Editing an antibody Fv against RraB

The target is ribonuclease E inhibitor RraB from Pseudomonadota: MFANMKAHTAWDLNGDLLWGYYFTAASKPELEEASKALVARGYRLVEVRPLEKASAGVPDLWQLHVERVEHHTPESLLARNEELYALAAKLRLNSYDGMDVGPAK

The starting heavy chain (HC) and light chain (LC), each numbered sequentially: VH: QVQLVQSGAEVKKPGSSVKVSCKASGDDIIFYVFSWVRQAPGQGLEWMGGINPMLGKTNYAPKFQDTVTITADKSTNTVYMEMRSLRSEDTAVYYCASTGNLRLEGYALDPWGQGTLVTVSS VL: QSALTQPASVSGSPGQSITISCTGTSSDVGYFEYVSWYQQHPGKAPKLMIFDVSKRPSGVSNRFSGSKSGNTASLTISGLQVEDEADYYCSSRGYSFTRFVFGGGTKLTVL

The predicted pose of the binder on its target:
């Protein structure tokens, strides 16, 4: 991640970037409740959407996408991922699936 | 940029085990997801499993769940795939591949290691 | 059996366009999200050609394009060249960043 940002972008690695965080759950209401908890913690809601199923026999699964403009070091990103993993477990979500990063603008 | 270099070819007897290494350079493995993919001679690509070293999470295809263990060693920046109870049908090229988290690059497998031939014969 | 269905082979002449399909109808696929396409020449590791359904990595020719409609994804190669002769695999990432599935592969022959 950080080496790829240095090699492949003109982004300021010491400044703010747009960090996305992703969660899944079996129902939309579960993620709507989780989004409220995350918004109260300073995250911005991007969307709650159903995942596209391969066939009618696959159970419904929903994705929550929140984001935050912030700075991370490798250490702060590790700590954030541990925090969000624990939050997803506390809220009984299907998973904290991971994160991505893009330019602040 | 991240580069993946795998351990050399191996010849094994049925019933034994093999541990293939995938050494990453250019960045820390905790910022990547890694997958192991095999390809038997003349056959297609088959996803075996993956690991997220940062979260300590693994996933396996059902076919491999009982015989494959994927691990990561942060101190040597290396991911491993160990396959137990080898059979002749496990003869294949074994690839490691990584997925970064830059939005511009998506969530695909890139880059790939060079592959490791494992031959299982009596 | 592959979790994703691809034709076993397709062929075309230099300069033509061809399309390779990838259909996610197996329960083993789970979720048909974030489709990617890989090119593999004999003896080589696979190379990423298309990600996130329709996006090209830096350095991949715009002759390669991708699309998806319902549970079927398509790779289109325009202006076919002899060096395009290879095996092509689709892949889908499901709900988890650590889980992938592959199609059975399509052998492209350039005549």
């Amino acid at each position: 991640m950080f080496a790829n940002m240095k090699a492949h972008t003109a982004w300021d690695l010491n400044g703010d970037l747009l960090w996305g965080y992703y969660f899944t759950a079996a129902s939309k209401p579960e993620l709507e409740e989780a989004s409220k908890a995350l918004v109260a913690r300073g995250y911005r809601l991007v969307e709650v959407r159903p995942l596209e199923k391969a066939s009618a026999g696959v159970p419904d699964l929903w994705q929550l996408h929140v984001e935050r403009v912030e700075h991370h070091t490798p250490e702060s990103l590790l700590a954030r991922n541990e925090e969000l993993y624990a939050l997803a477990a506390k809220l009984r979500l299907n998973s904290y699936d991971g994160m991505d990063v893009g330019p602040a603008k | 940029q991240v580069q993946l270099v795998q351990s050399g070819a191996e010849v094994k007897k049925p019933g034994s085990s093999v541990k293939v290494s995938c050494k990453a350079s250019g960045d820390d493995i905790i910022f990547y997801v890694f997958s192991w993919v095999r390809q038997a001679p003349g056959q297609g690509l088959e996803w075996m499993g993956g690991i997220n070293p940062m979260l300590g999470k693994t996933n396996y295809a059902p076919k491999f769940q009982d015989t494959v263990t994927i691990t990561a060693d942060k101190s040597t920046n290396t991911v491993y795939m160990e396959m137990r109870s080898l059979r002749s049908e496990d003869t294949a090229v074994y690839y490691c591949a990584s997925t970064g988290n830059l939005r511009l690059e998506g969530y695909a497998l890139d880059p790939w290691g060079q592959g490791t031939l494992v031959t299982v014969s009596s | 059996q592959s979790a994703l269905t691809q034709p076993a082979s397709v062929s075309g002449s230099p300069g033509q366009s061809i399309t390779i399909s990838c259909t996610g109808t197996s329960s083993d696929v789970g979720y048909f999200e974030y489709v990617s396409w890989y090119q593999q020449h004999p003896g080589k590791a696979p190379k990423l050609m298309i990600f996130d359904v329709s996006k090209r990595p830096s350095g991949v020719s715009n002759r390669f394009s991708g699309s998806k409609s319902g549970n079927t994804a398509s790779l289109t190669i325009s202006g076919l060249q002899v060096e395009d002769e290879a095996d092509y695999y689709c892949s889908s990432r499901g709900y988890s960043f650590t889980r992938f599935v592959f199609g059975g592969g399509t052998k492209l022959t350039v005549l």

All structures here are computed, and every verdict on binding is a prediction drawn from them, not a measurement.

Mutant 1. HC F31I+N101R edits the starting design, our first template. HC F31 rests against target M1, F2, P74 and L77, while HC N101 touches target M1 and hydrogen-bonds to the backbone of M99 and V101. The pair is predicted to be damaging. I31 only grazes M1, and R101 touches M1 and M99 without either hydrogen bond. Both losses could matter.

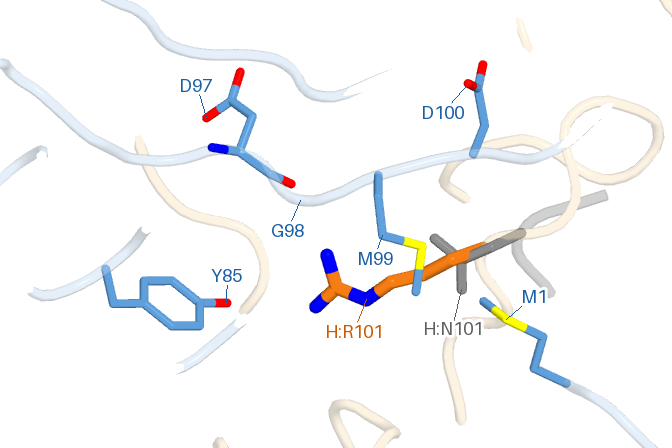
HC N101R near target M1, M99 and D100, with the old side chain gray, the new one orange and target residues blue. Here and below, any dashes link polar atoms that lie close in one sampled model; some don't hold up in repeat predictions, and the text doesn't count them.

Mutant 2. LC F97M replaces a ring that packs against target Y22, D97 and G98, with a backbone hydrogen bond to D97. It is predicted to be tolerated, and the template stays. Methionine keeps that bond and touches Y22, G98 and D100, so a flexible hydrophobic chain apparently substitutes for the ring.

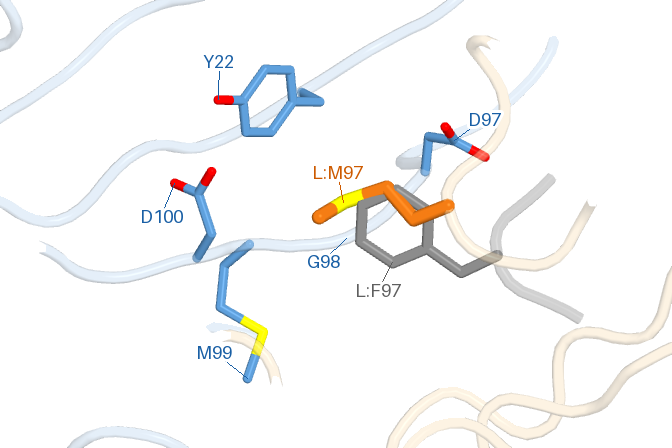
LC F97M beside target Y22, D97, G98 and D100.

Mutant 3. HC N101I + LC E33Q changes the asparagine bonded to target M99 and V101, and a glutamate that salt-bridges target R49 and contacts E52. A weaker binder is expected. I101 touches M1, M99 and D100 but lacks both hydrogen bonds, and neutral Q33 only brushes R49. The added packing probably cannot repay the lost polar contacts.

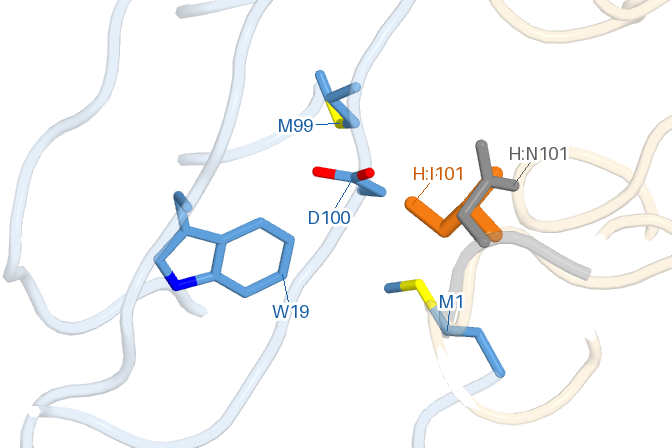
HC N101I with target M1, M99 and D100.

Mutant 4. HC F31S+R103L + LC Y31V alters three well-connected residues. HC F31 covers the hydrophobic patch around target F2, HC R103 salt-bridges target D100 and pairs backbones with V101, and LC Y31 touches target L51, K53, V58 and L61. The combination is predicted to be severely damaging. No reliable pose emerges, so blame cannot be assigned, though removing two rings and a charge together is plausibly too much.

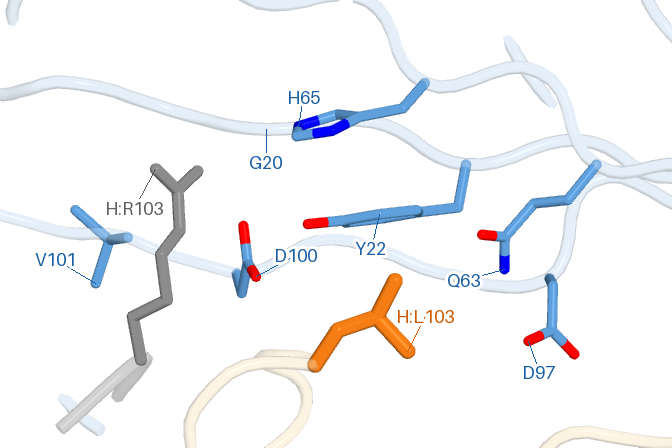
HC R103L laid onto the template's pose, near target Y22, D100 and V101.

Mutant 5. HC F31L changes only the ring lying on target M1, F2, P74 and L77. This is expected to be a weaker binder. Leucine trades all four for L78, and HC R103 loses its backbone bond to target V101. Hydrophobicity alone seems insufficient; the patch likely needs the ring's reach and broad face.

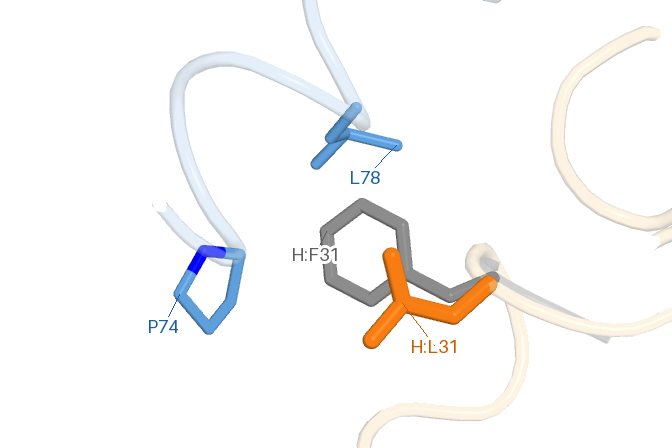
HC F31L near target P74 and L78, with the old binder laid onto the new pose.

Mutant 6. HC F31E+R103N replaces that same ring and the arginine paired with target D100 and V101. The prediction is that this is damaging. The pose shifts, E31 scarcely reaches M1 and P74, and N103 touches D100 without the salt bridge or the V101 bond. A carboxylate probably suits the greasy patch poorly, and asparagine offers D100 no countercharge.

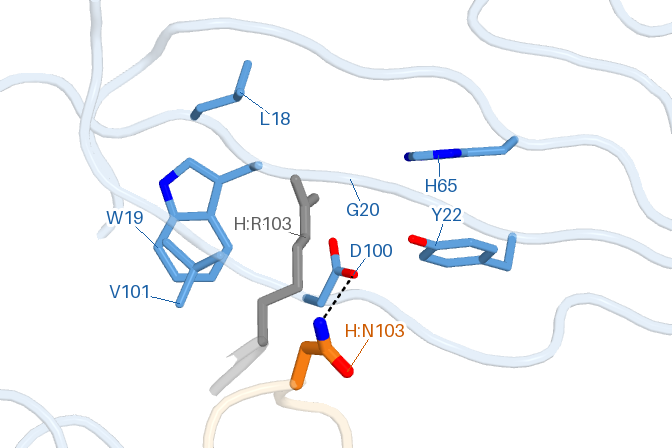
HC R103N among target Y22, D100 and V101.

Mutant 7. HC I30W enlarges a residue that touches target L78. The edit is predicted to be tolerated, leaving the template unchanged. Tryptophan still packs only against L78, which suggests room for bulk but little to gain from it.

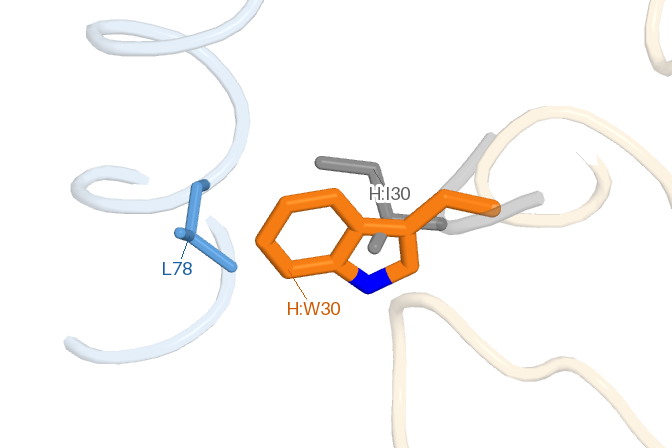
HC I30W next to target L78.

Mutant 8. In HC L55T + LC Y95E+S96K, the original HC L55 touches target N81 and Y96, LC Y95 touches target L51 and L61, and LC S96 grazes target D97. Predicted binding is about the same, so nothing carries forward. T55 meets target Y85, while neither new charge finds a lasting partner. The old contacts may be dispensable, or a new hydrogen bond from LC Y34 to target Q63 may compensate.

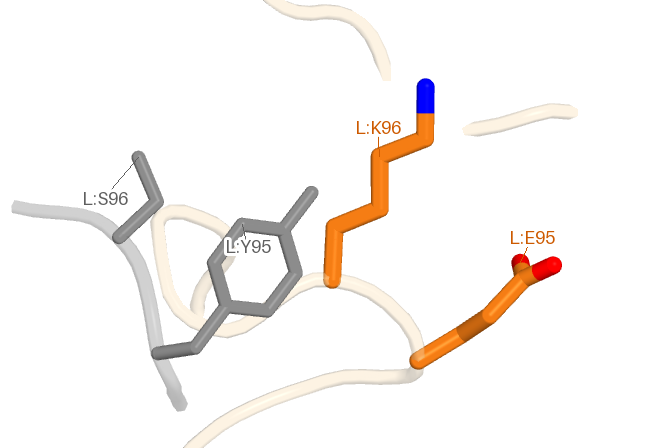
LC Y95E+S96K, with the old binder laid onto the new pose and no target residue close enough to draw.

Mutant 9. HC F31L + LC F97Y edits the rings on the target's F2 patch and its Y22, D97 and G98 surface. Together they are predicted to be damaging. The pose moves, L31 again touches L78, and Y97 only skims Y85, S95 and D97. F31L is already unfavorable alone, so the tyrosine's share is unclear.

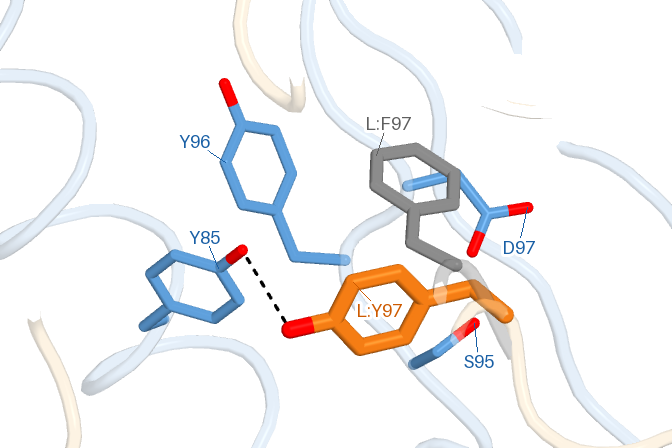
LC F97Y near target Y85, S95 and D97, with the old binder laid onto the new pose.

Mutant 10. HC L55T+L104E makes two leucines polar, the first lying against target N81 and Y96, the second against target W11. This is predicted to be advantageous and becomes the template. T55 keeps Y96 and E104 keeps W11. The pose shifts, bringing HC N101, HC R103 and LC Y95 against target D100, L18 and R49, respectively. That reseating may explain the gain, but neither edit is tested alone.

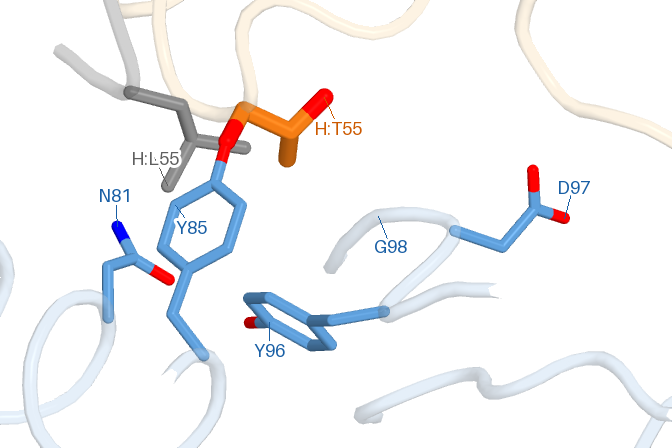
HC L55T near target N81, Y85 and Y96.

Mutant 11. LC F97M returns on the new template, where the ring packs against target Y22, M99 and D100. Here a weaker binder is expected. Methionine makes only glancing contact with D97, and HC Y32 loses its hydrogen bond to target N4. In this setting the flexible chain apparently fails to settle where the ring sat.

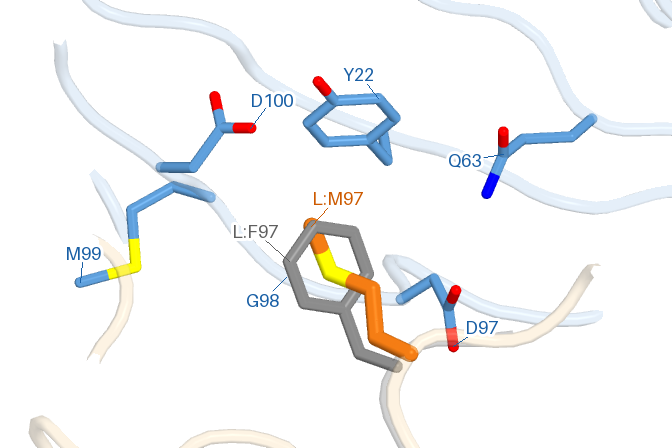
LC F97M with target Y22, D97, M99 and D100.

Mutant 12. HC T55F+L102Y + LC E33N changes HC T55 on target Y96, HC L102 on target N4, M5 and W11, and LC E33, the partner of target R49. The set is predicted to be heavily damaging. The complex has no dependable pose. Crowding by the new rings and loss of the salt bridge are possible causes that cannot be separated.

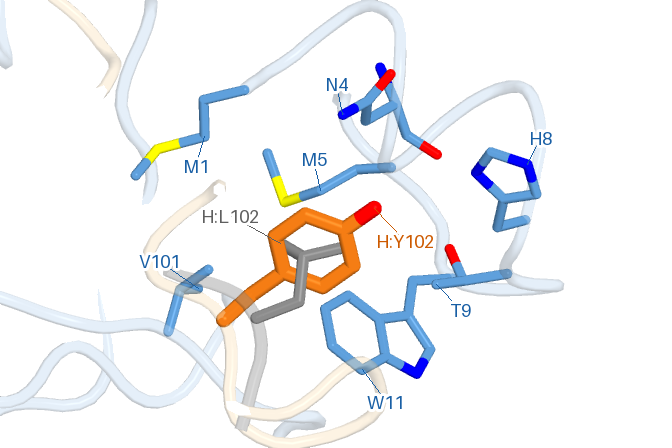
HC L102Y near target N4, M5 and W11.

Mutant 13. Next is HC N101L + LC Y31F+Y95R. HC N101 touches target M1 and D100 and bonds to M99 and V101. LC Y31 now touches target E52, and LC Y95 lies along target R49, L51 and E52, its backbone bonded to E52 and Q63. The result is expected to be a stronger binder and takes over as template. L101 loses the M99 bond but keeps the V101 backbone pairing, unlike the earlier arginine and isoleucine. F31 has no persistent contact. R95 retains both backbone bonds and adds one to the backbone of target P50, perhaps offsetting repulsion from nearby R49. Credit belongs to the set.

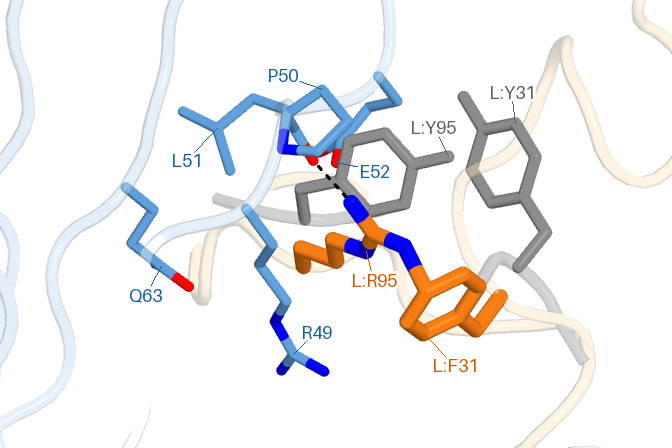
LC Y95R and Y31F near target R49, P50, E52 and Q63.

Mutant 14. LC F97P puts proline in place of the ring on target Y22, M99 and D100. A much weaker binder is expected. Proline leaves all three and merely brushes Q63. It is probably too short to cover this surface, and its rigid backbone may distort the loop.

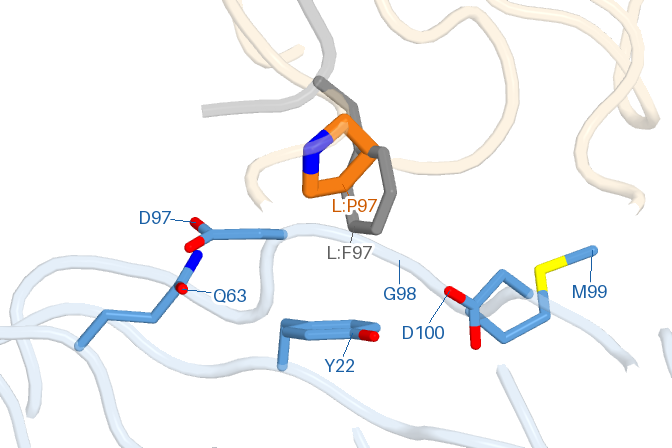
LC F97P with target Y22, Q63, M99 and D100.

Mutant 15. HC K57L + LC R99N removes two positive charges: HC K57 grazes target N94, S95 and D97, and LC R99 touches target E52. Both together are predicted to be tolerated, and the template stands. L57 packs against D97, while N99 loses steady contact. Neither charge seems essential, though gains and losses may cancel.

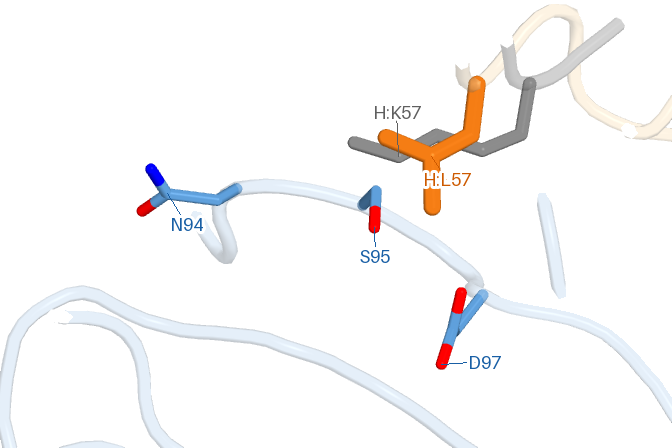
HC K57L beside target N94, S95 and D97.

Mutant 16. LC F97M again replaces the ring on target Y22, M99 and D100, now with the edits of mutant 13 present. This time it is predicted to be advantageous, and it is kept. Methionine holds all three contacts and adds G98. The neighboring LC R95 may help position the loop, but the contacts do not establish why the same edit fares so differently.

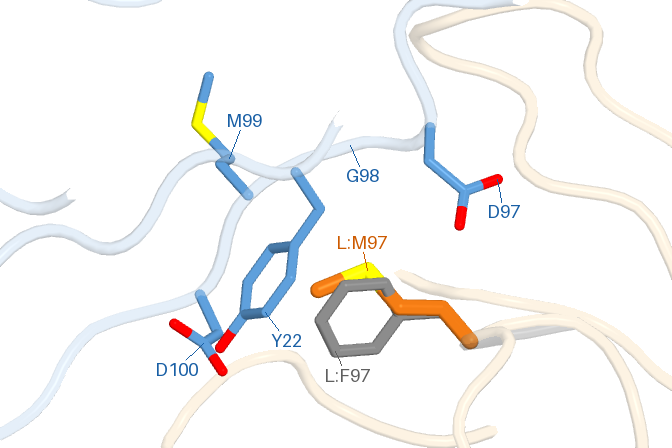
LC F97M against target Y22, G98, M99 and D100.

The best design is mutant 16, carrying HC L55T+N101L+L104E + LC Y31F+Y95R+F97M, and it is expected to be a far stronger binder than the start: VH: QVQLVQSGAEVKKPGSSVKVSCKASGDDIIFYVFSWVRQAPGQGLEWMGGINPMTGKTNYAPKFQDTVTITADKSTNTVYMEMRSLRSEDTAVYYCASTGLLREEGYALDPWGQGTLVTVSS VL: QSALTQPASVSGSPGQSITISCTGTSSDVGFFEYVSWYQQHPGKAPKLMIFDVSKRPSGVSNRFSGSKSGNTASLTISGLQVEDEADYYCSSRGRSMTRFVFGGGTKLTVL

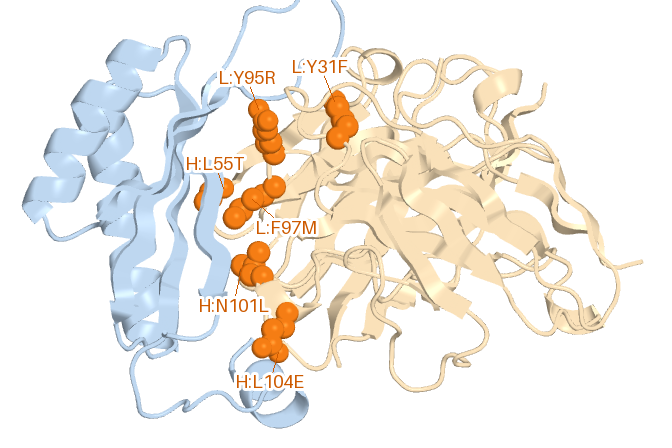
The final complex, with the target pale blue, the binder pale orange and changed side chains as orange spheres.

For this target, the predictions favor phenylalanine at HC 31, against target M1, F2 and L77; every mutant replacing it does worse. They favor hydrophobic reach at LC 97, across target Y22 and G98 to D100, with methionine or phenylalanine preferred depending on the surrounding edits.

They also favor keeping the backbone pairing of HC 101 and 103 with target V101, arginine at HC 103 for target D100, glutamate at LC 33 for target R49, and leucine at HC 102 by target M5 and W11. That evidence comes from combined edits, as does the support for HC T55 by target Y96, HC E104 by target W11, HC L101 by target M1 and LC R95 by target P50.

The modeled results argue against shrinking HC 31, placing proline at LC 97, stripping several anchors at once, or assuming that an edit behaves the same on a new template.